# A minibinder for a GreA/GreB domain protein

A phenylalanine in a target loop, surrounded by residues from two binder helices, is the landmark of this site. The target is the transcription elongation factor GreA/GreB C-terminal domain-containing protein of Falsihalocynthiibacter arcticus, and the binder has three helices and 66 residues. Every structure and outcome here is computed, with nothing measured.

Target sequence: MALRVSIILLYRRCRFFSGKFVVAFGAEVDVMAEDDTRRTFRIVGEDEADPAHGLIAPYSPLGDALLSAELGSIVEWRKPAGTVDLVIVAIRFP

Starting binder: DEEEEAREILRELVKEIKKYYPYLSPRVQRIAHQLIKYMYKAIENGEYEPFGSFFKNFVEYLEKNQ

Computed backbone of the complex, before any changes:
Amino acid sequence: MALRVSIILLYRRCRFFSGKFVVAFGAEVDVMAEDDTRRTFRIVGEDEADPAHGLIAPYSPLGDALLSAELGSIVEWRKPAGTVDLVIVAIRFP
Amino acid sequence: DEEEEAREILRELVKEIKKYYPYLSPRVQRIAHQLIKYMYKAIENGEYEPFGSFFKNFVEYLEKNQ
Repeated sequence: MALRVSIILLYRRCRFFSGKFVVAFGAEVDVMAEDDTRRTFRIVGEDEADPAHGLIAPYSPLGDALLSAELGSIVEWRKPAGTVDLVIVAIRFP
Repeated sequence: DEEEEAREILRELVKEIKKYYPYLSPRVQRIAHQLIKYMYKAIENGEYEPFGSFFKNFVEYLEKNQ
């Protein structure tokens, strides 16, 4: 049987659904890269942006990719060297 | 109880992933490994709504990337 069918049936039995863990402006976000490195970003206003310290503007390529993403979703970060997959593993609102 | 239910779901998910693992791309294999890890962490921390979010988004990812 196809993997997708088995997973869909299991999904229908799970009651732990939540859509409330969404990245928004001001959020602090932990991501896991493909090499298992964990990084923290915070989405801030453009006047506060400091990419070297993980403070990312919402309209930047990374900020745009993170906004509205859910906990556990995979976002693509388009870098000059190529696209990197990031898994969102924590969302905090300090 | 919620812990036992979540652990059963995760056990079945891991069983299905192991069955098809050699046929998954390296990209999908890495994503699955990371998501399953954080689902275990959520259970250990008693965080069942985060567990559900990880599971839901993993299923949606698999649907898109077959």

Each round makes one or more substitutions in the template, the best design so far, and is judged against it.

## The target's strands and their edges

What does N57H do in the binder's third helix? The modelled interface deteriorates sharply, and the substitution is dropped. Binder Asn57 hydrogen-bonds to target Glu70 and the Leu71 backbone while resting against Gly72 and Ser73. Histidine yields no reliable pose, which suggests that its ring cannot replace a compact amide here.

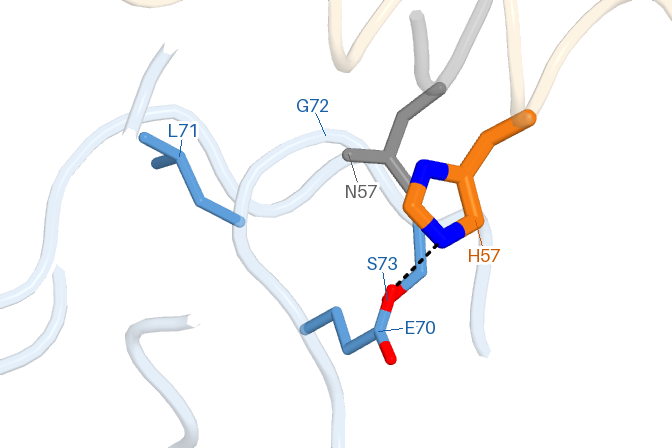
N57H beside target Glu70, Leu71, Gly72 and Ser73, with the old side chain gray, the new one orange and target residues blue. The close-ups each come from a single predicted structure, whose polar contacts are dashed; a bond that most other predictions lack is treated as absent in the text.

How does L35I fare in the second helix? It is predicted to bind better and becomes the template. Binder Leu35 lies against target Gly72 and Val87, which isoleucine only grazes. Meanwhile binder Gln34 reaches target Met32, binder Asn57 hydrogen-bonds to target Ser73, and binder Glu60 is no longer close to the like-charged target Glu70. The benefit may come from letting other residues settle.

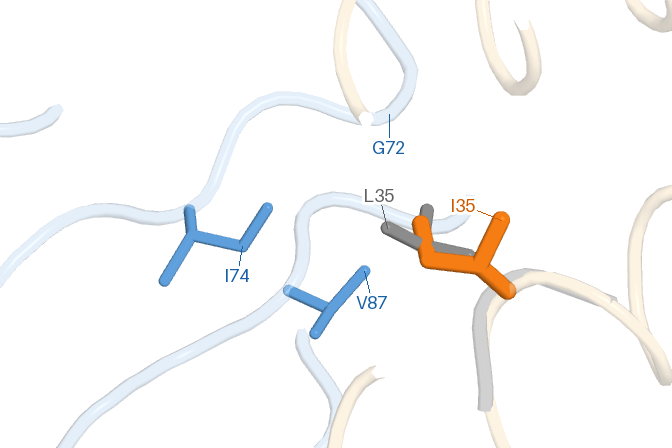
L35I with target Gly72, Ile74 and Val87.

What about Q66F at the binder's C-terminus? Predicted binding is essentially unchanged, so the template stays. Binder Gln66 touches target Arg4 and makes a backbone hydrogen bond to it. Phenylalanine leans on target Met1 and Leu3 instead, apparently an even trade.

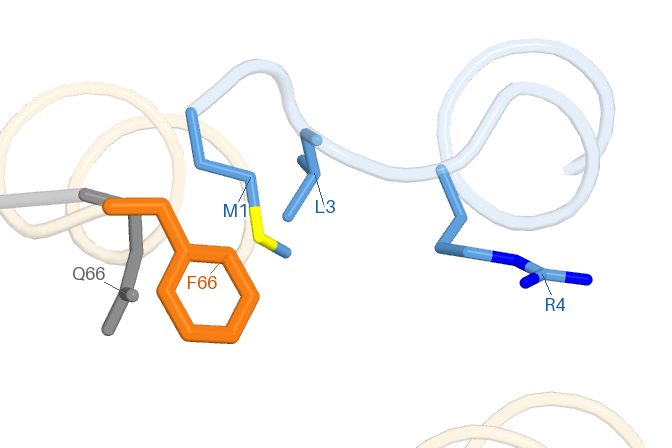
Q66F with target Met1, Leu3 and Arg4.

Does Q34I make a difference in the second helix? The modelled interface holds level, and glutamine is retained. Binder Gln34 hydrogen-bonds to target Asp36 and the Ala33 backbone. Isoleucine cannot, but it keeps contact with target Met32 and adds Val87, so nonpolar packing seems to make up the loss.

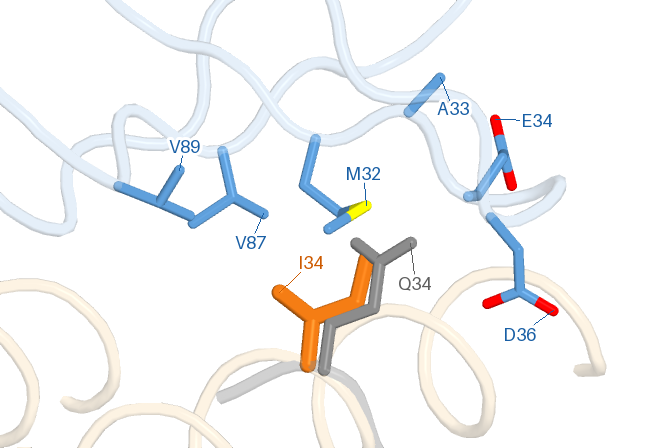
Q34I with target Met32, Ala33, Asp36 and Val87.

## The phenylalanine loop and the strands

What happens with A6H, L13V and R27F together? The result is a much poorer predicted binder, and none is kept. Binder His6 still touches target Phe16, and binder Val13 meets target Leu10. Binder Arg27 loses its salt bridges to target Glu76 and Asp85, with phenylalanine lying on Ala33, Glu34 and Val87 instead. Binder Glu2 and Glu5 also leave target Phe16. Lost charge pairing or a displaced first helix could be responsible, but the substitutions cannot be separated.

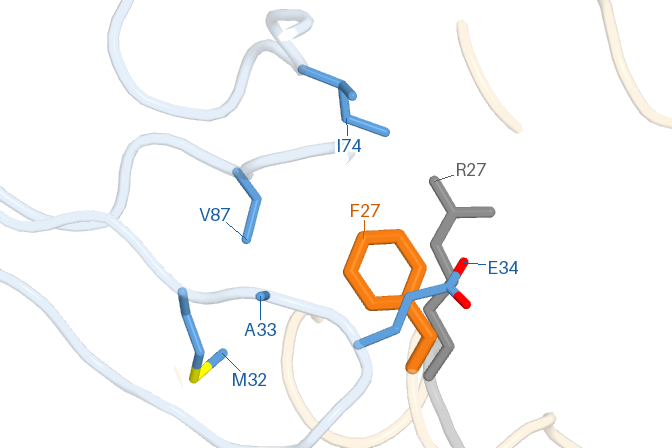
R27F with target Ala33, Glu34 and Val87, the old binder laid onto the new pose.

How do E2Q and F51M compare with the template? They are predicted to bind about as well and are not adopted. Binder positions 2 and 51 both touch target Phe16 before and after. Methionine is a flexible, nonpolar stand-in for phenylalanine, so this contact may not need a ring at 51.

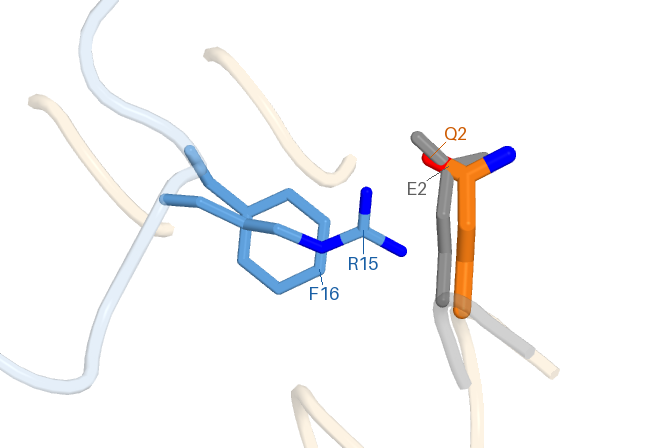
E2Q with target Arg15 and Phe16.

What follows from E5L, A6Q and Q34R? The set is computed to be strongly unfavorable and is discarded. Leucine cannot form binder Glu5's salt bridge to target Arg15, glutamine needs more room than binder Ala6 beside target Phe16, and arginine is longer than the hydrogen-bonding binder Gln34. With no dependable pose, these remain possible causes only.

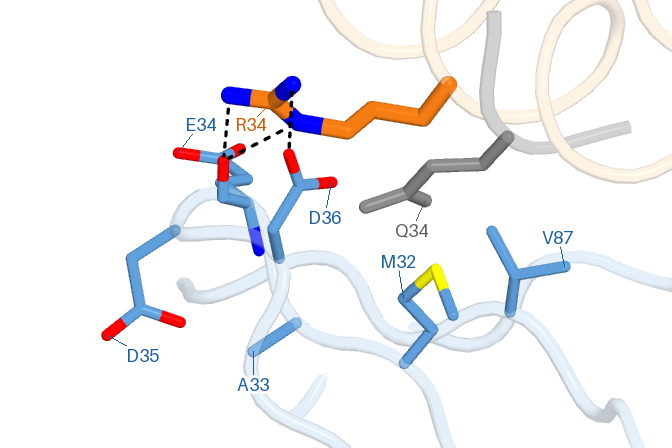
Q34R with target Met32, Ala33, Asp36 and Val87.

## The target's N-terminal helix and beyond

Where do I9L, L13Y and Y38R lead? The design is predicted to bind worse, leaving the template in place. Binder Leu9 adds target Arg13 to its contacts, and binder Tyr13 sits more fully on target Ile7 and Leu10. At binder position 38, however, tyrosine's hydrogen bond to target Arg38 and its packing on Met32 disappear, and the new arginine lies near that target arginine. Repulsion is a plausible cause, though it is not tested alone.

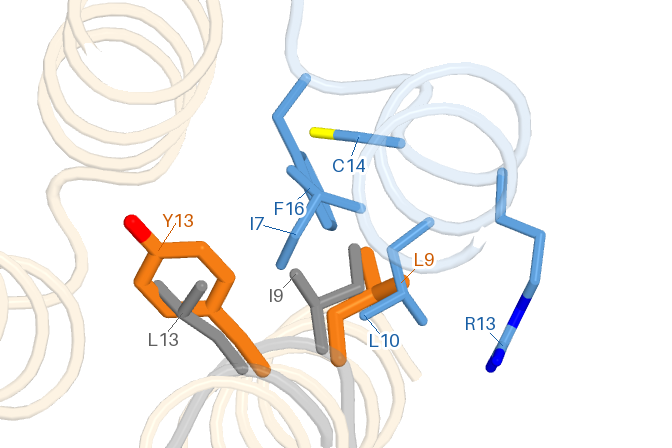
I9L and L13Y with target Ile7, Leu10, Arg13, Cys14 and Phe16.

What do E63L and Q66E do near the binder's C-terminus? The modelled interface improves, and both enter the template. Binder Glu63 only brushes target Arg4 and Ile8, whereas leucine packs against both and makes a backbone hydrogen bond to Arg4. Binder position 66 gives up its own such bond and now scarcely reaches Arg4. Leucine suits isoleucine and the hydrocarbon stem of arginine, which may explain the pair's gain.

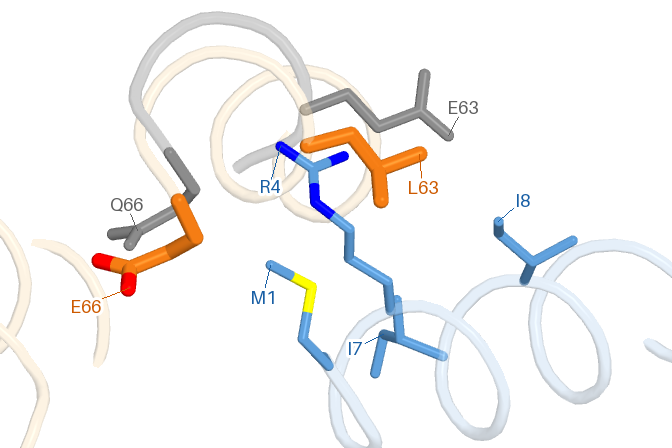
E63L and Q66E with target Arg4, Ile7 and Ile8.

How does the third helix take P50I, K56Y and L63Y? This is a poorer predicted binder, and all three are set aside. Binder Ile50 adds target Leu71 to Phe21. Binder Tyr56 preserves lysine's backbone bonds to target Cys14 and Phe16 and reaches Phe17 too, while binder Tyr63 keeps leucine's partners. The contacts do not explain the decline.

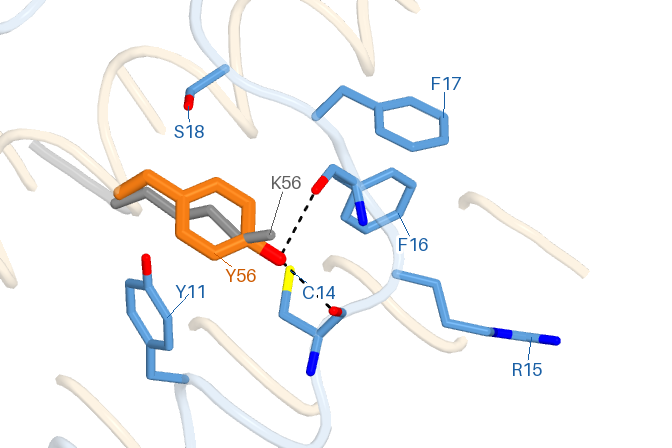
K56Y with target Tyr11, Cys14, Phe16, Phe17 and Ser18.

## The strands and the first helix's partners

What comes of I35Y and K37R in the second helix? The design is predicted to bind far worse, so neither is kept. Binder Tyr35 adds a hydrogen bond to the target Gly72 backbone and contact with Val87. Binder Arg37 pairs with target Asp36, where lysine had no lasting partner. Yet binder Arg27 loses its salt bridge to target Glu76. Since isoleucine also outperforms leucine at 35 while touching less, the large ring may be crowding this spot.

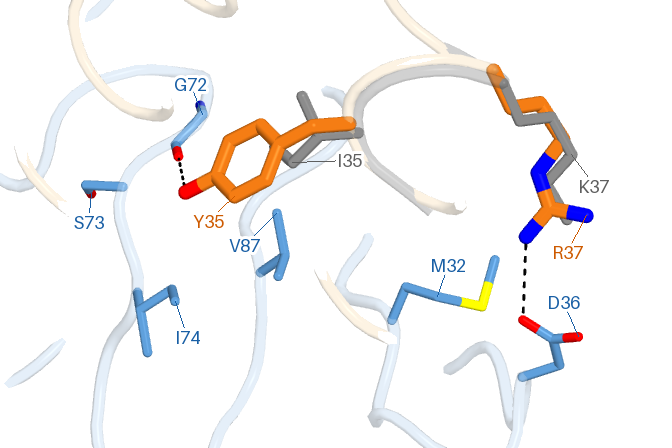
I35Y and K37R with target Asp36, Gly72 and Val87.

And E2D, E16L and Q34I in combination? They are computed to be favorable and form the new template. Binder Asp2 gains a salt bridge to target Arg15. Binder Leu16 trades glutamate's hydrogen bond to target Ser6 for packing that extends to Ile7. Binder Ile34 again exchanges hydrogen bonds for target Met32 and Val87, and binder Tyr61 now hydrogen-bonds to target Asp85. Q34I alone was neutral in an earlier template, which points toward the other two substitutions or the combination.

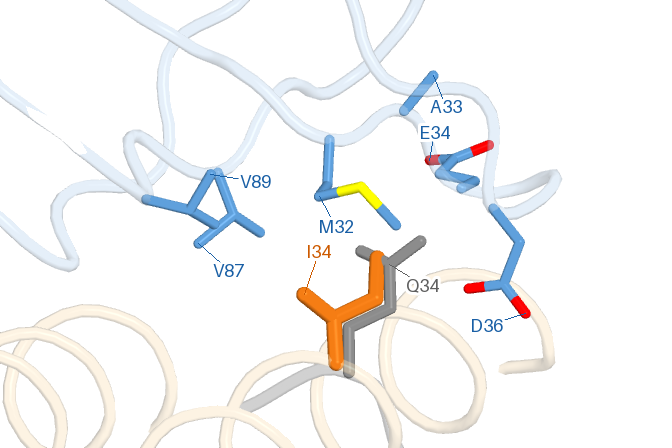
Q34I with target Met32, Ala33, Asp36 and Val87.

## The loops and the nearby strands

Does P50V matter in the third helix? Predicted binding hardly moves, and proline stays. Both binder side chains touch target Phe21 and Leu71, so a small nonpolar residue seems sufficient.

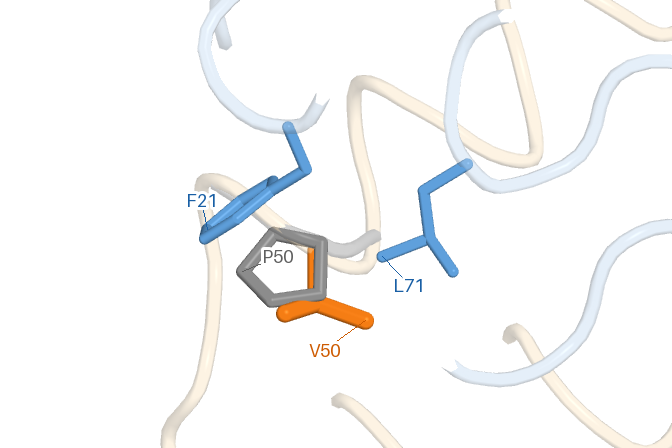
P50V with target Phe21 and Leu71.

What is the effect of Y20H with E49D? The modelled interface is about as good as before, and the pair is not carried forward. Binder His20 covers target Ala2 and Leu3 as tyrosine does, and binder Asp49 maintains the salt bridge to target Lys20. Preserving the ring and the charge probably accounts for the tie.

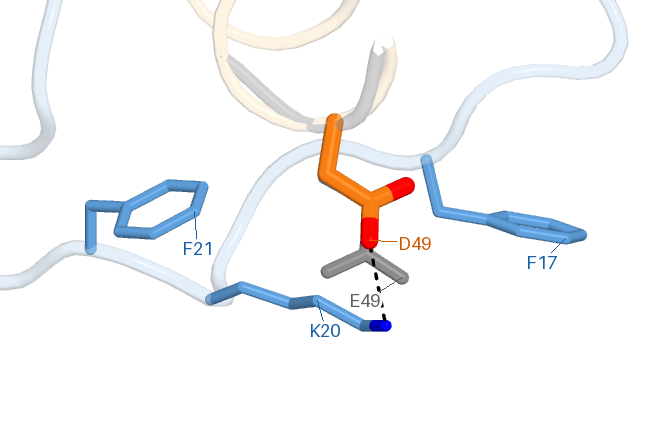
E49D with target Phe17, Lys20 and Phe21.

How does G52A play out in the third helix? It is computed to be neutral, so glycine remains. The binder's added methyl group turns faint contact with target Phe16 and Ser18 into packing. Binder Lys56 gains a salt bridge to target Glu70 but loses its bond to the Cys14 backbone, and binder Glu49 parts from target Lys20. These shifts may cancel.

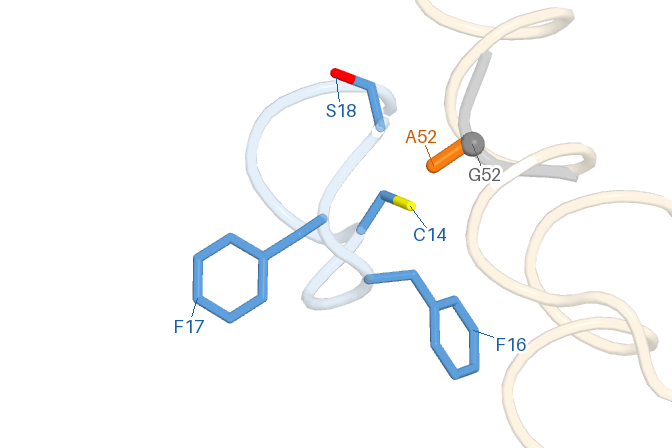
G52A with target Cys14, Phe16, Phe17 and Ser18.

What does I31L change in the second helix? It is a comparable predicted binder, and the template stands. Binder Ile31 touches target Ile74, Asp85 and Val87, while leucine retains just Ile74. Binder Asn57 and Tyr61 lose hydrogen bonds to target Ser73 and Asp85, respectively, but binder Ile35 regains target Gly72. The contacts leave it unclear why the losses cost so little.

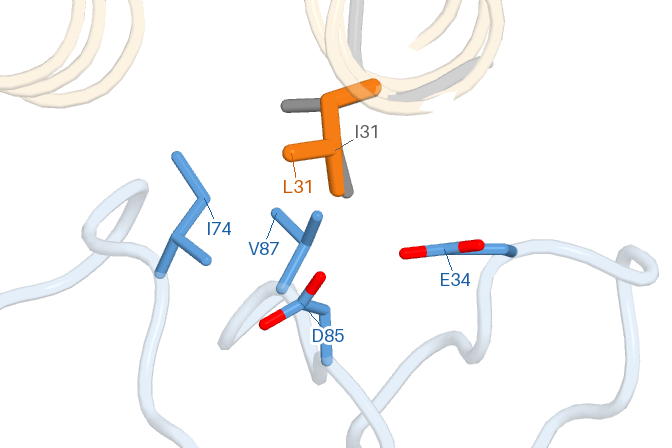
I31L with target Ile74, Asp85 and Val87.

## The whole interface

The best design carries E2D, E16L, Q34I, L35I, E63L and Q66E. It is predicted to bind far better than the starting binder, with a confidently modelled interface.

Final binder: DDEEEAREILRELVKLIKKYYPYLSPRVQRIAHIIIKYMYKAIENGEYEPFGSFFKNFVEYLLKNE

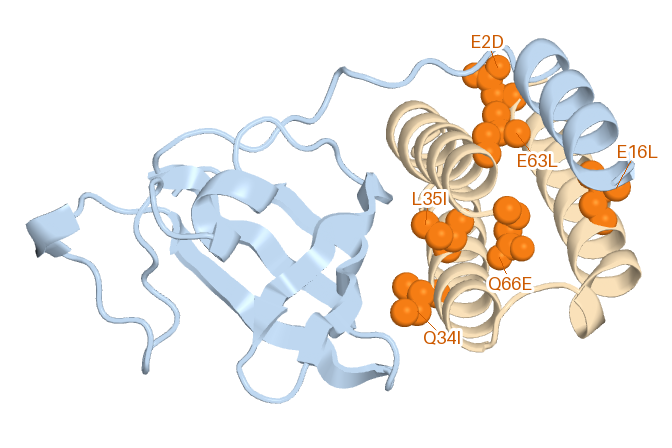
The final complex, with the target pale blue, the binder pale orange and side chains that differ from the start as orange spheres.

The predictions favor nonpolar cover for the target's N-terminal helix, with binder Leu16 and Leu63 against target Ile7 and Ile8, although each arrived with other substitutions. Over the target's strands they favor isoleucine at binder 35 and accept isoleucine or leucine at 31 and isoleucine or glutamine at 34. Around target Phe16, the best design keeps a small binder Ala6 and a nonpolar residue at 51.

The clearest polar preference is binder Asn57 beside target Glu70 through Ser73. The favored design also places acids at binder 2, 5 and 49 opposite target Arg15 and Lys20, binder Arg27 opposite target Asp85, and binder Tyr38 against target Arg38.

The predictions argue directly against histidine at binder 57. From combined substitutions, they more tentatively discourage bulk at binder 6 or 35, a positive charge at 38, and removal of the charges at 5 and 27. Added contacts alone do not ensure a better predicted binder against this target.